Substitutions in a nanobody against a DUF6966 domain-containing protein from Arthrobacter

A tyrosine on a helix is the most distinctive feature of this site. Three phenylalanines of the binder, one from each of its variable loops, rest against it. The target is a DUF6966 domain-containing protein from Arthrobacter, and the binder is a nanobody. Structures and outcomes here are all computed, not measured, so experiments might show something different.

Target sequence: MTSRMAQRAADLAMLLGRYGYESEERYFKSVRASLARAEGDPDALKDVSRSILSAYRGMGSLNDLVIMADGQVDMSANDELTLLLRQLRTTAIELATGGPLR

Starting nanobody sequence: QVQLVETGGGLVQAGGSLRLSCATSGFTGPIFMEGWYRQAPGKERELVASIFDNGFTDYADSVKGRFTISRDNAKNTISLEMNSLKPDDTAVYYCNINPFGSRGRENWGQGTQVTVSS

Residues are numbered sequentially along each chain. The tyrosine is the target's Tyr27. Around it lie Ser23, Glu24, Arg26 and Ser30 on helices, and a loop running from Met59 to Ser61. In the starting design, the binder's Phe32 (CDR1), Phe52 (CDR2) and Phe100 (CDR3) all packed against Tyr27. Phe56 (CDR2) packed on Ser30, Ala33, Ser34 and Arg37, while Pro30 (CDR1) lay on Met59 and Gly60. Each variant below was compared with the working design, meaning the best design up to that point.

The variant S102D changed a CDR3 serine that made only slight contact with the target's Glu24. The substitution replaced a small polar side chain with a negatively charged one.

It ranked lower than the working design, which stayed unchanged. The model no longer placed the binder reliably, so there were no new contacts to read. Repulsion between Asp102 and the like-charged Glu24 is a plausible cause.

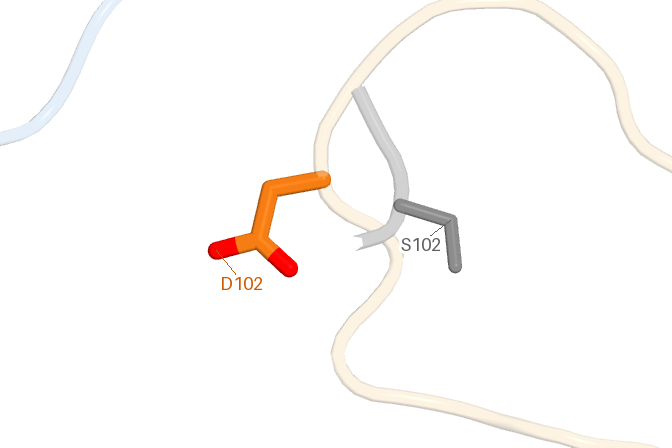
S102D, with the old side chain in gray and the new one in orange; target residues would be blue, but none is close enough to be drawn. Each close-up shows one of several predicted models, with close polar atoms joined by dashes; a bond that most other predictions lack is treated as absent in the text.

The next variant combined M33L in CDR1 with D53V in CDR2. Met33 packed on the target's Ser23, and Asp53 lightly touched Tyr27 and Ala55.

The pair was predicted to be neutral, and the working design was kept. Leu33 made light contact with Ser23 and Arg26, and Val53 with Tyr27 and Ser54. Nearby, Pro30 moved from Met59 and Gly60 to Arg57, Pro99 gained packing on Gly60, and framework Leu47 lost its packing on Arg26. Both old side chains may have contributed little, although opposing effects could also have cancelled.

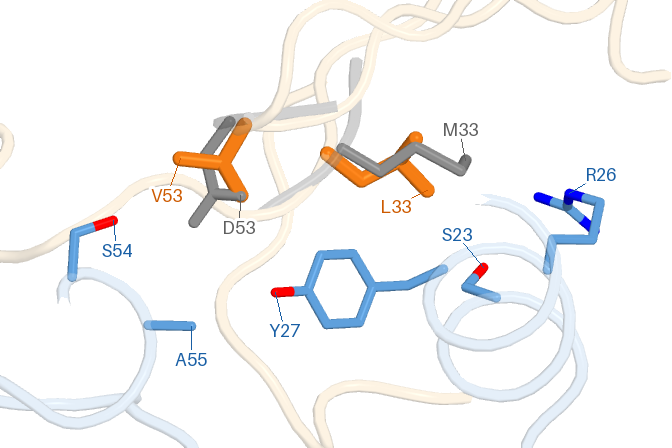
M33L and D53V, drawn with the target's Ser23, Arg26, Tyr27, Ser54 and Ala55.

Another variant paired F32Y with F100T. Phe32 packed on the target's Ser23, Glu24 and Tyr27; Phe100 packed on Glu24, Tyr27, Ala55, Ser61 and Leu62. One substitution added a hydroxyl to an aromatic ring, and the other removed a ring altogether.

The variant scored below the working design, which was retained. No dependable placement on the target emerged. Threonine is smaller than phenylalanine and not aromatic, so lost packing is a likely contributor, but the two effects cannot be separated here.

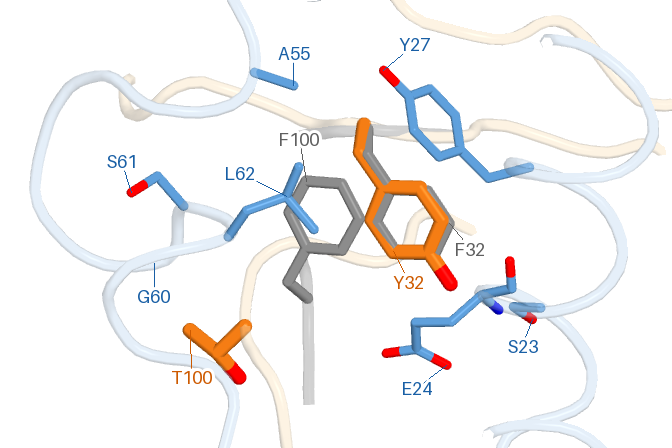
F32Y and F100T, laid onto the earlier design's pose, with the target's Ser23, Glu24, Tyr27, Ala55, Gly60, Ser61 and Leu62.

F52Y and S102A were then made together. Phe52 packed on the target's Arg26, Tyr27 and Ser30, while Ser102 still touched Glu24 only lightly.

This combination was predicted to be deleterious, and the working design did not change. The predicted complex lost its definition, leaving no replacement contacts to compare. Tyrosine's added hydroxyl may have suited the packed position of Phe52 poorly, but the accompanying alanine prevents a firm assignment.

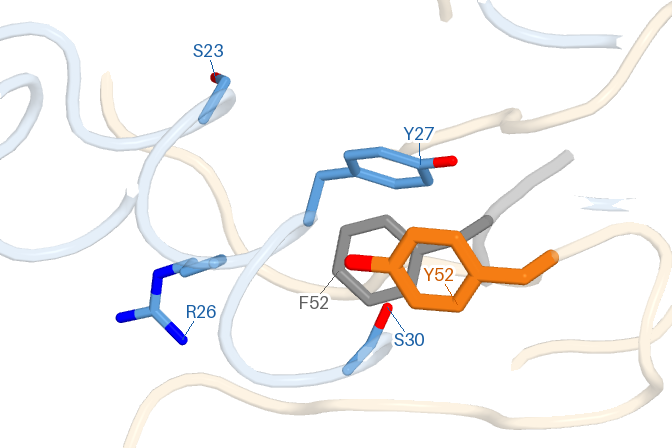
F52Y, with the target's Ser23, Arg26, Tyr27 and Ser30.

F56E and G101K altered two different kinds of contact. Phe56 packed on the target's Ser30, Ala33, Ser34 and Arg37. Gly101 used its backbone to hydrogen-bond to Glu24.

The variant was expected to hurt binding, and it was not carried forward. Neither new residue could be given a trustworthy position at the interface. Glutamate cannot replace the nonpolar, aromatic surface of Phe56, which may have outweighed any attraction to Arg37. The share due to G101K is unknown.

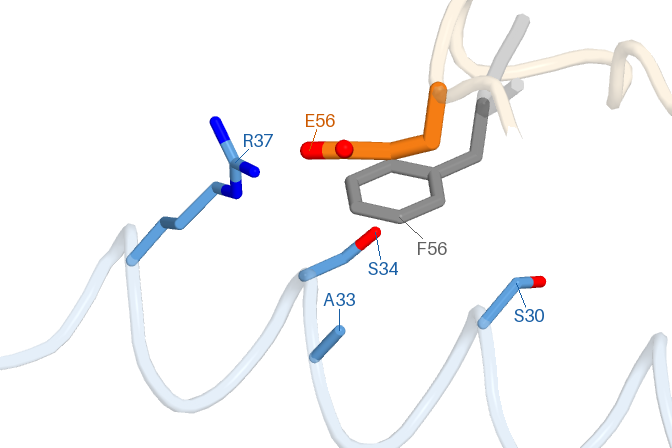
F56E, with the target's Ser30, Ala33, Ser34 and Arg37.

D58E and P99F came next, in CDR2 and CDR3. Asp58 lightly touched the target's Arg26, and Pro99 lightly touched Glu24. The first substitution kept the negative charge on a longer side chain; the second introduced an aromatic ring.

The pair ranked higher and became the new working design. Glu58 formed a salt bridge with Arg26, while Phe99 made only light contact with Glu24 and Gly60. Pro30 shifted its packing from Met59 to Gly58, and Leu47 lost its packing on Arg26. The extra length of glutamate probably helped it pair with the arginine, though this variant alone does not show which substitution brought the gain.

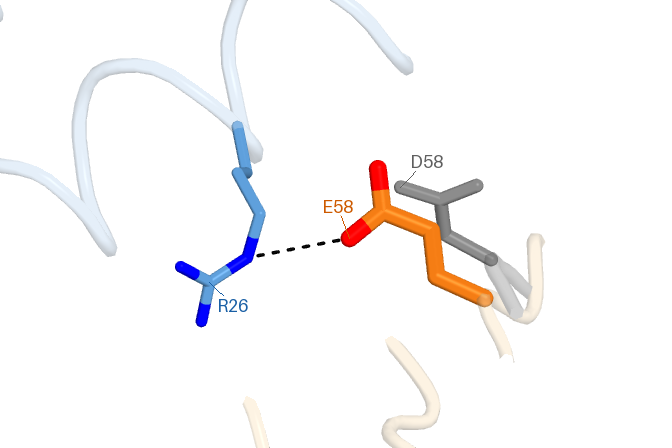
D58E, with the target's Arg26.

F99S took the newly introduced phenylalanine, with its light contacts to Glu24 and Gly60, and replaced it with a small polar residue.

Predicted affinity was essentially unchanged, so the working design kept Phe99. Ser99 lightly touched Gly60. Leu47 regained packing on Arg26, while Pro30 lost Gly58, Phe56 lost Ser30 and Phe100 lost Ala55. The aromatic ring at position 99 therefore seems dispensable, consistent with its slight contacts.

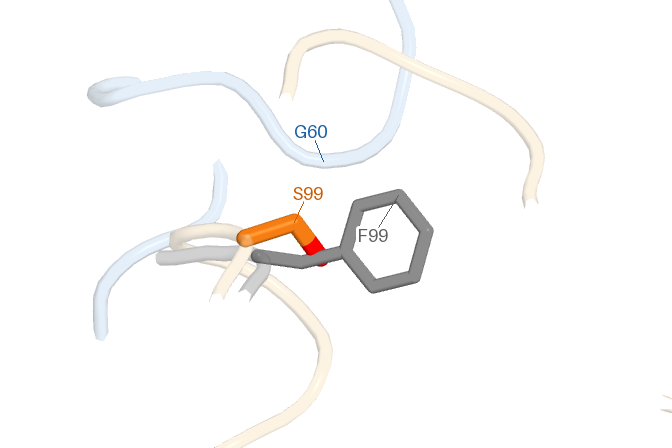
F99S, with the target's Gly60.

T28I and G101D were tried together. Thr28 lightly touched the target's Met59, and the backbone of Gly101 hydrogen-bonded to Glu24.

The result was predicted to be neutral, and the working design stood. Ile28 still grazed Met59, whereas Asp101 lightly touched Gly60 and Asp64 without the former hydrogen bond. Phe100 exchanged Ala55 for Leu65. The side chain of Ser102 hydrogen-bonded to the backbone of Val66 and packed on Tyr21, while Arg103 lost its packing on Tyr21 and its side-chain hydrogen bond to the backbone of Gly20. These new contacts may have offset the losses.

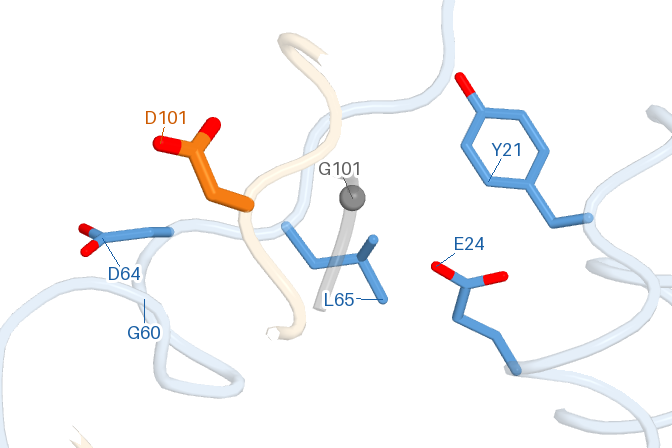
G101D, with the target's Tyr21, Glu24, Gly60, Asp64 and Leu65.

The following variant joined F32Y to F52N. Phe32 packed on the target's Ser23, Glu24 and Tyr27, and Phe52 on Arg26, Tyr27 and Ser30.

It scored below the working design and was set aside. The model offered no convincing bound arrangement. Asparagine is smaller, polar and not aromatic, so it would be expected to pack less well beside Tyr27. Once more, the contribution of F32Y remained unresolved.

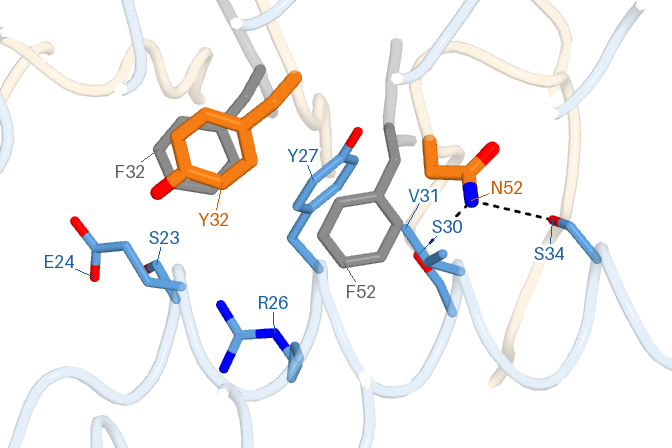
F32Y and F52N, with the target's Ser23, Glu24, Arg26, Tyr27, Ser30, Val31 and Ser34.

P30D changed a CDR1 proline that packed on the target's Gly58 and Ser61. The substitution exchanged a nonpolar ring for a charged side chain.

The variant ranked level with the working design, which was left as it was. The backbone of Asp30 hydrogen-bonded to the backbone of Met59. Leu47 gained Arg26, Asn98 gained Ser23, and Phe100 gained Leu65 while losing Ala55. The new backbone bond may have compensated for the lost proline packing.

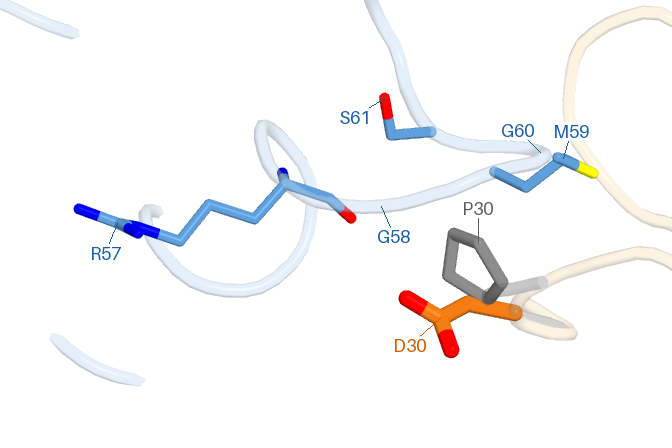
P30D, with the target's Arg57, Gly58, Met59, Gly60 and Ser61.

F32L and F100I replaced two aromatic residues with branched aliphatic ones. Phe32 touched the target's Ser23, Glu24 and Tyr27. Phe100 packed on Glu24, Tyr27, Ala55, Ser61 and Leu62, and its backbone hydrogen-bonded to that of Gly60.

Predicted affinity decreased greatly, and the working design was unaltered. The binder had no settled position in the model. Both replacements are hydrophobic, so hydrophobicity alone appears insufficient; the missing aromatic rings may matter, in a proportion this pair cannot reveal.

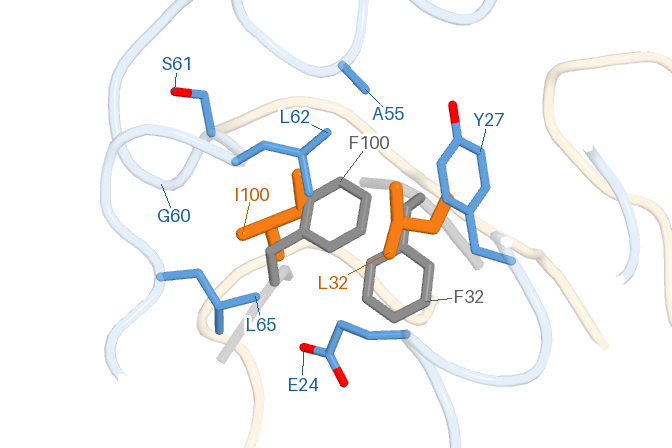
F32L and F100I, with the target's Glu24, Tyr27, Ala55, Gly60, Ser61, Leu62 and Leu65.

N54I and F100N exchanged polarity in both directions. Asn54 hydrogen-bonded to the target's Ser30. Phe100 had the same packing and backbone bond as in the previous variant's parent.

This was predicted to be strongly deleterious, so neither substitution was adopted. No reliable interface remained to examine. The isoleucine side chain cannot hydrogen-bond, and asparagine lacks phenylalanine's nonpolar ring; either loss, or both, could have contributed.

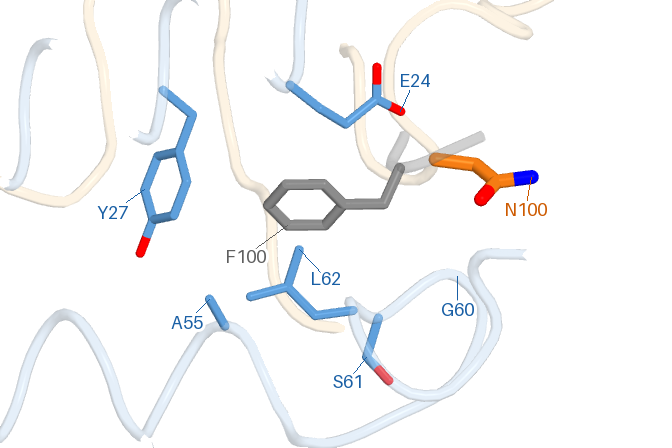
F100N, with the target's Glu24, Tyr27, Ala55, Gly60, Ser61 and Leu62.

I31A and N98K were introduced together. Ile31 in CDR1 had no steady contact with the target, and Asn98 in CDR3 only lightly touched Ser23.

The variant ranked far higher and became the working design. Ala31 still had no steady target contact, but Lys98 packed on Ser23. Phe100 gained Leu65 and lost Ala55, while Pro30 lost Gly58. Lysine's longer side chain may explain the firmer contact with Ser23, but the contacts do not show how much of the large gain belongs to either substitution.

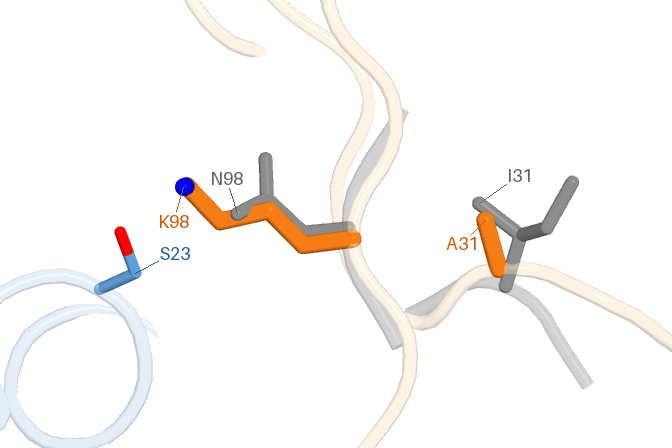
I31A and N98K, with the target's Ser23.

F27R replaced an aromatic residue in CDR1 with a positively charged one. Phe27 had no steady contact with the target.

The substitution was predicted to be beneficial and was carried forward. Arg27 also lacked steady target contact, and the only listed change elsewhere was the loss of Phe56's packing on Ser30. The contacts therefore do not explain the improvement.

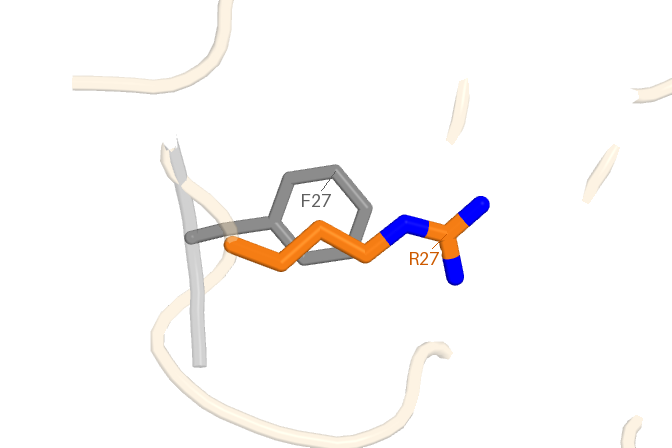
F27R, with no target residue close enough to be drawn.

F52D and F100Y were then combined. Phe52 packed on the target's Arg26, Tyr27 and Ser30. Phe100 packed on Glu24, Tyr27, Gly60, Ser61, Leu62 and Leu65, with its backbone bonded to that of Gly60.

The variant scored far below the working design, which was preserved. Its placement on the target could not be trusted. Aspartate lacks the aromatic surface of Phe52, a likely handicap even with Arg26 nearby, but the effect of tyrosine at position 100 was not isolated.

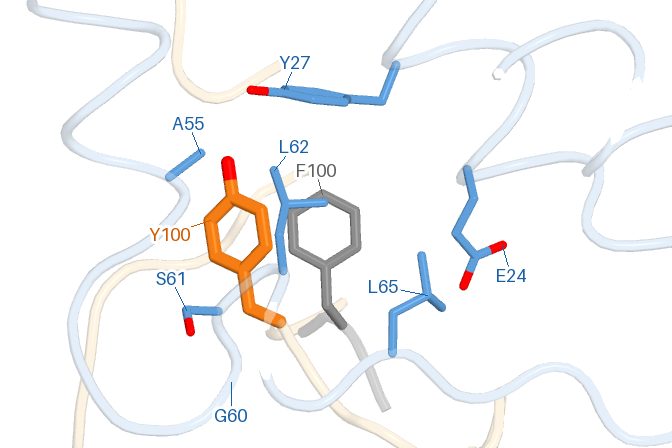
F100Y, laid onto the earlier design's pose, with the target's Glu24, Tyr27, Ala55, Gly60, Ser61, Leu62 and Leu65.

F100V tested position 100 alone. Phe100 still packed on the target's Glu24, Tyr27, Gly60, Ser61, Leu62 and Leu65 and kept its backbone bond to Gly60. Valine is hydrophobic too, but smaller and not aromatic.

It was predicted to hurt binding severely, and Phe100 was retained. The binder shifted on the target. Val100 packed only on Gly60, Ser61 and Leu65, without the backbone bond. Phe32 gained Leu62, and Asn54 exchanged its bond to Ser30 for bonds to Tyr27 and the backbone of Ser51. Phe52 lost Ser30, and Phe56 lost Ala33. Valine's smaller size probably left it unable to maintain the broader packing of phenylalanine.

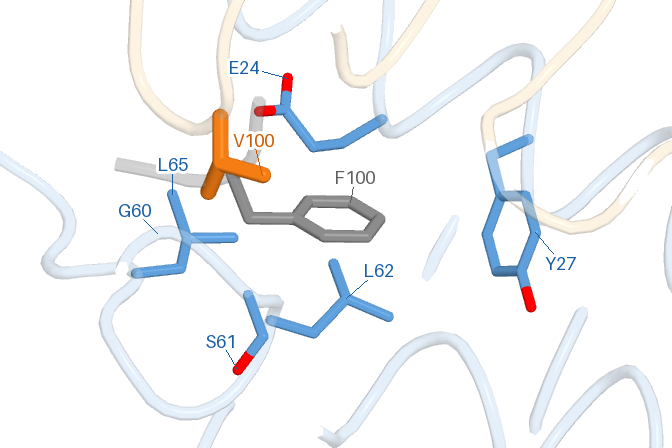
F100V, with the target's Glu24, Tyr27, Gly60, Ser61, Leu62 and Leu65.

The best design overall was therefore the one carrying D58E, P99F, I31A, N98K and F27R. It ranked far above the starting design, although its predicted interface was only moderately confident.

Final nanobody sequence: QVQLVETGGGLVQAGGSLRLSCATSGRTGPAFMEGWYRQAPGKERELVASIFDNGFTEYADSVKGRFTISRDNAKNTISLEMNSLKPDDTAVYYCNIKFFGSRGRENWGQGTQVTVSS

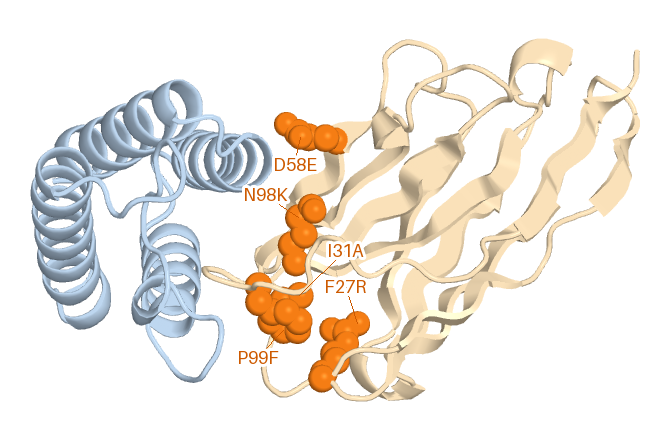
The whole final complex, with the target in pale blue, the binder in pale orange and the side chains that differ from the start as orange spheres.

For this target, the predictions favor a binder with an aromatic cluster around Tyr27. Position 100 has the clearest support: phenylalanine was favored, and valine alone was far worse. Phenylalanine was also retained at positions 32 and 52, where every tested replacement ranked lower, but always alongside another substitution. Phe56 suits the neighboring patch of Ala33, Ser34 and Arg37; glutamate there is best avoided, with the caution that it was tested only together with G101K.

Around this cluster, the predictions favor a glutamate at position 58 to pair with Arg26, and a lysine at position 98 to pack on Ser23. Both arrived with partners, so their individual benefits remain uncertain. Asn54 offers a hydrogen bond to Ser30, and its replacement by isoleucine did poorly only in combination with F100N. Aspartate at position 102, close to Glu24, is better avoided.

Other positions appear more tolerant. Proline and aspartate ranked alike at position 30, as did phenylalanine and serine at position 99. Leucine at position 33 and aspartate at position 101 were tolerated in the pairs tested. Arginine at position 27 was favored without a contact to explain it, a reminder that the visible interface does not account for every predicted gain.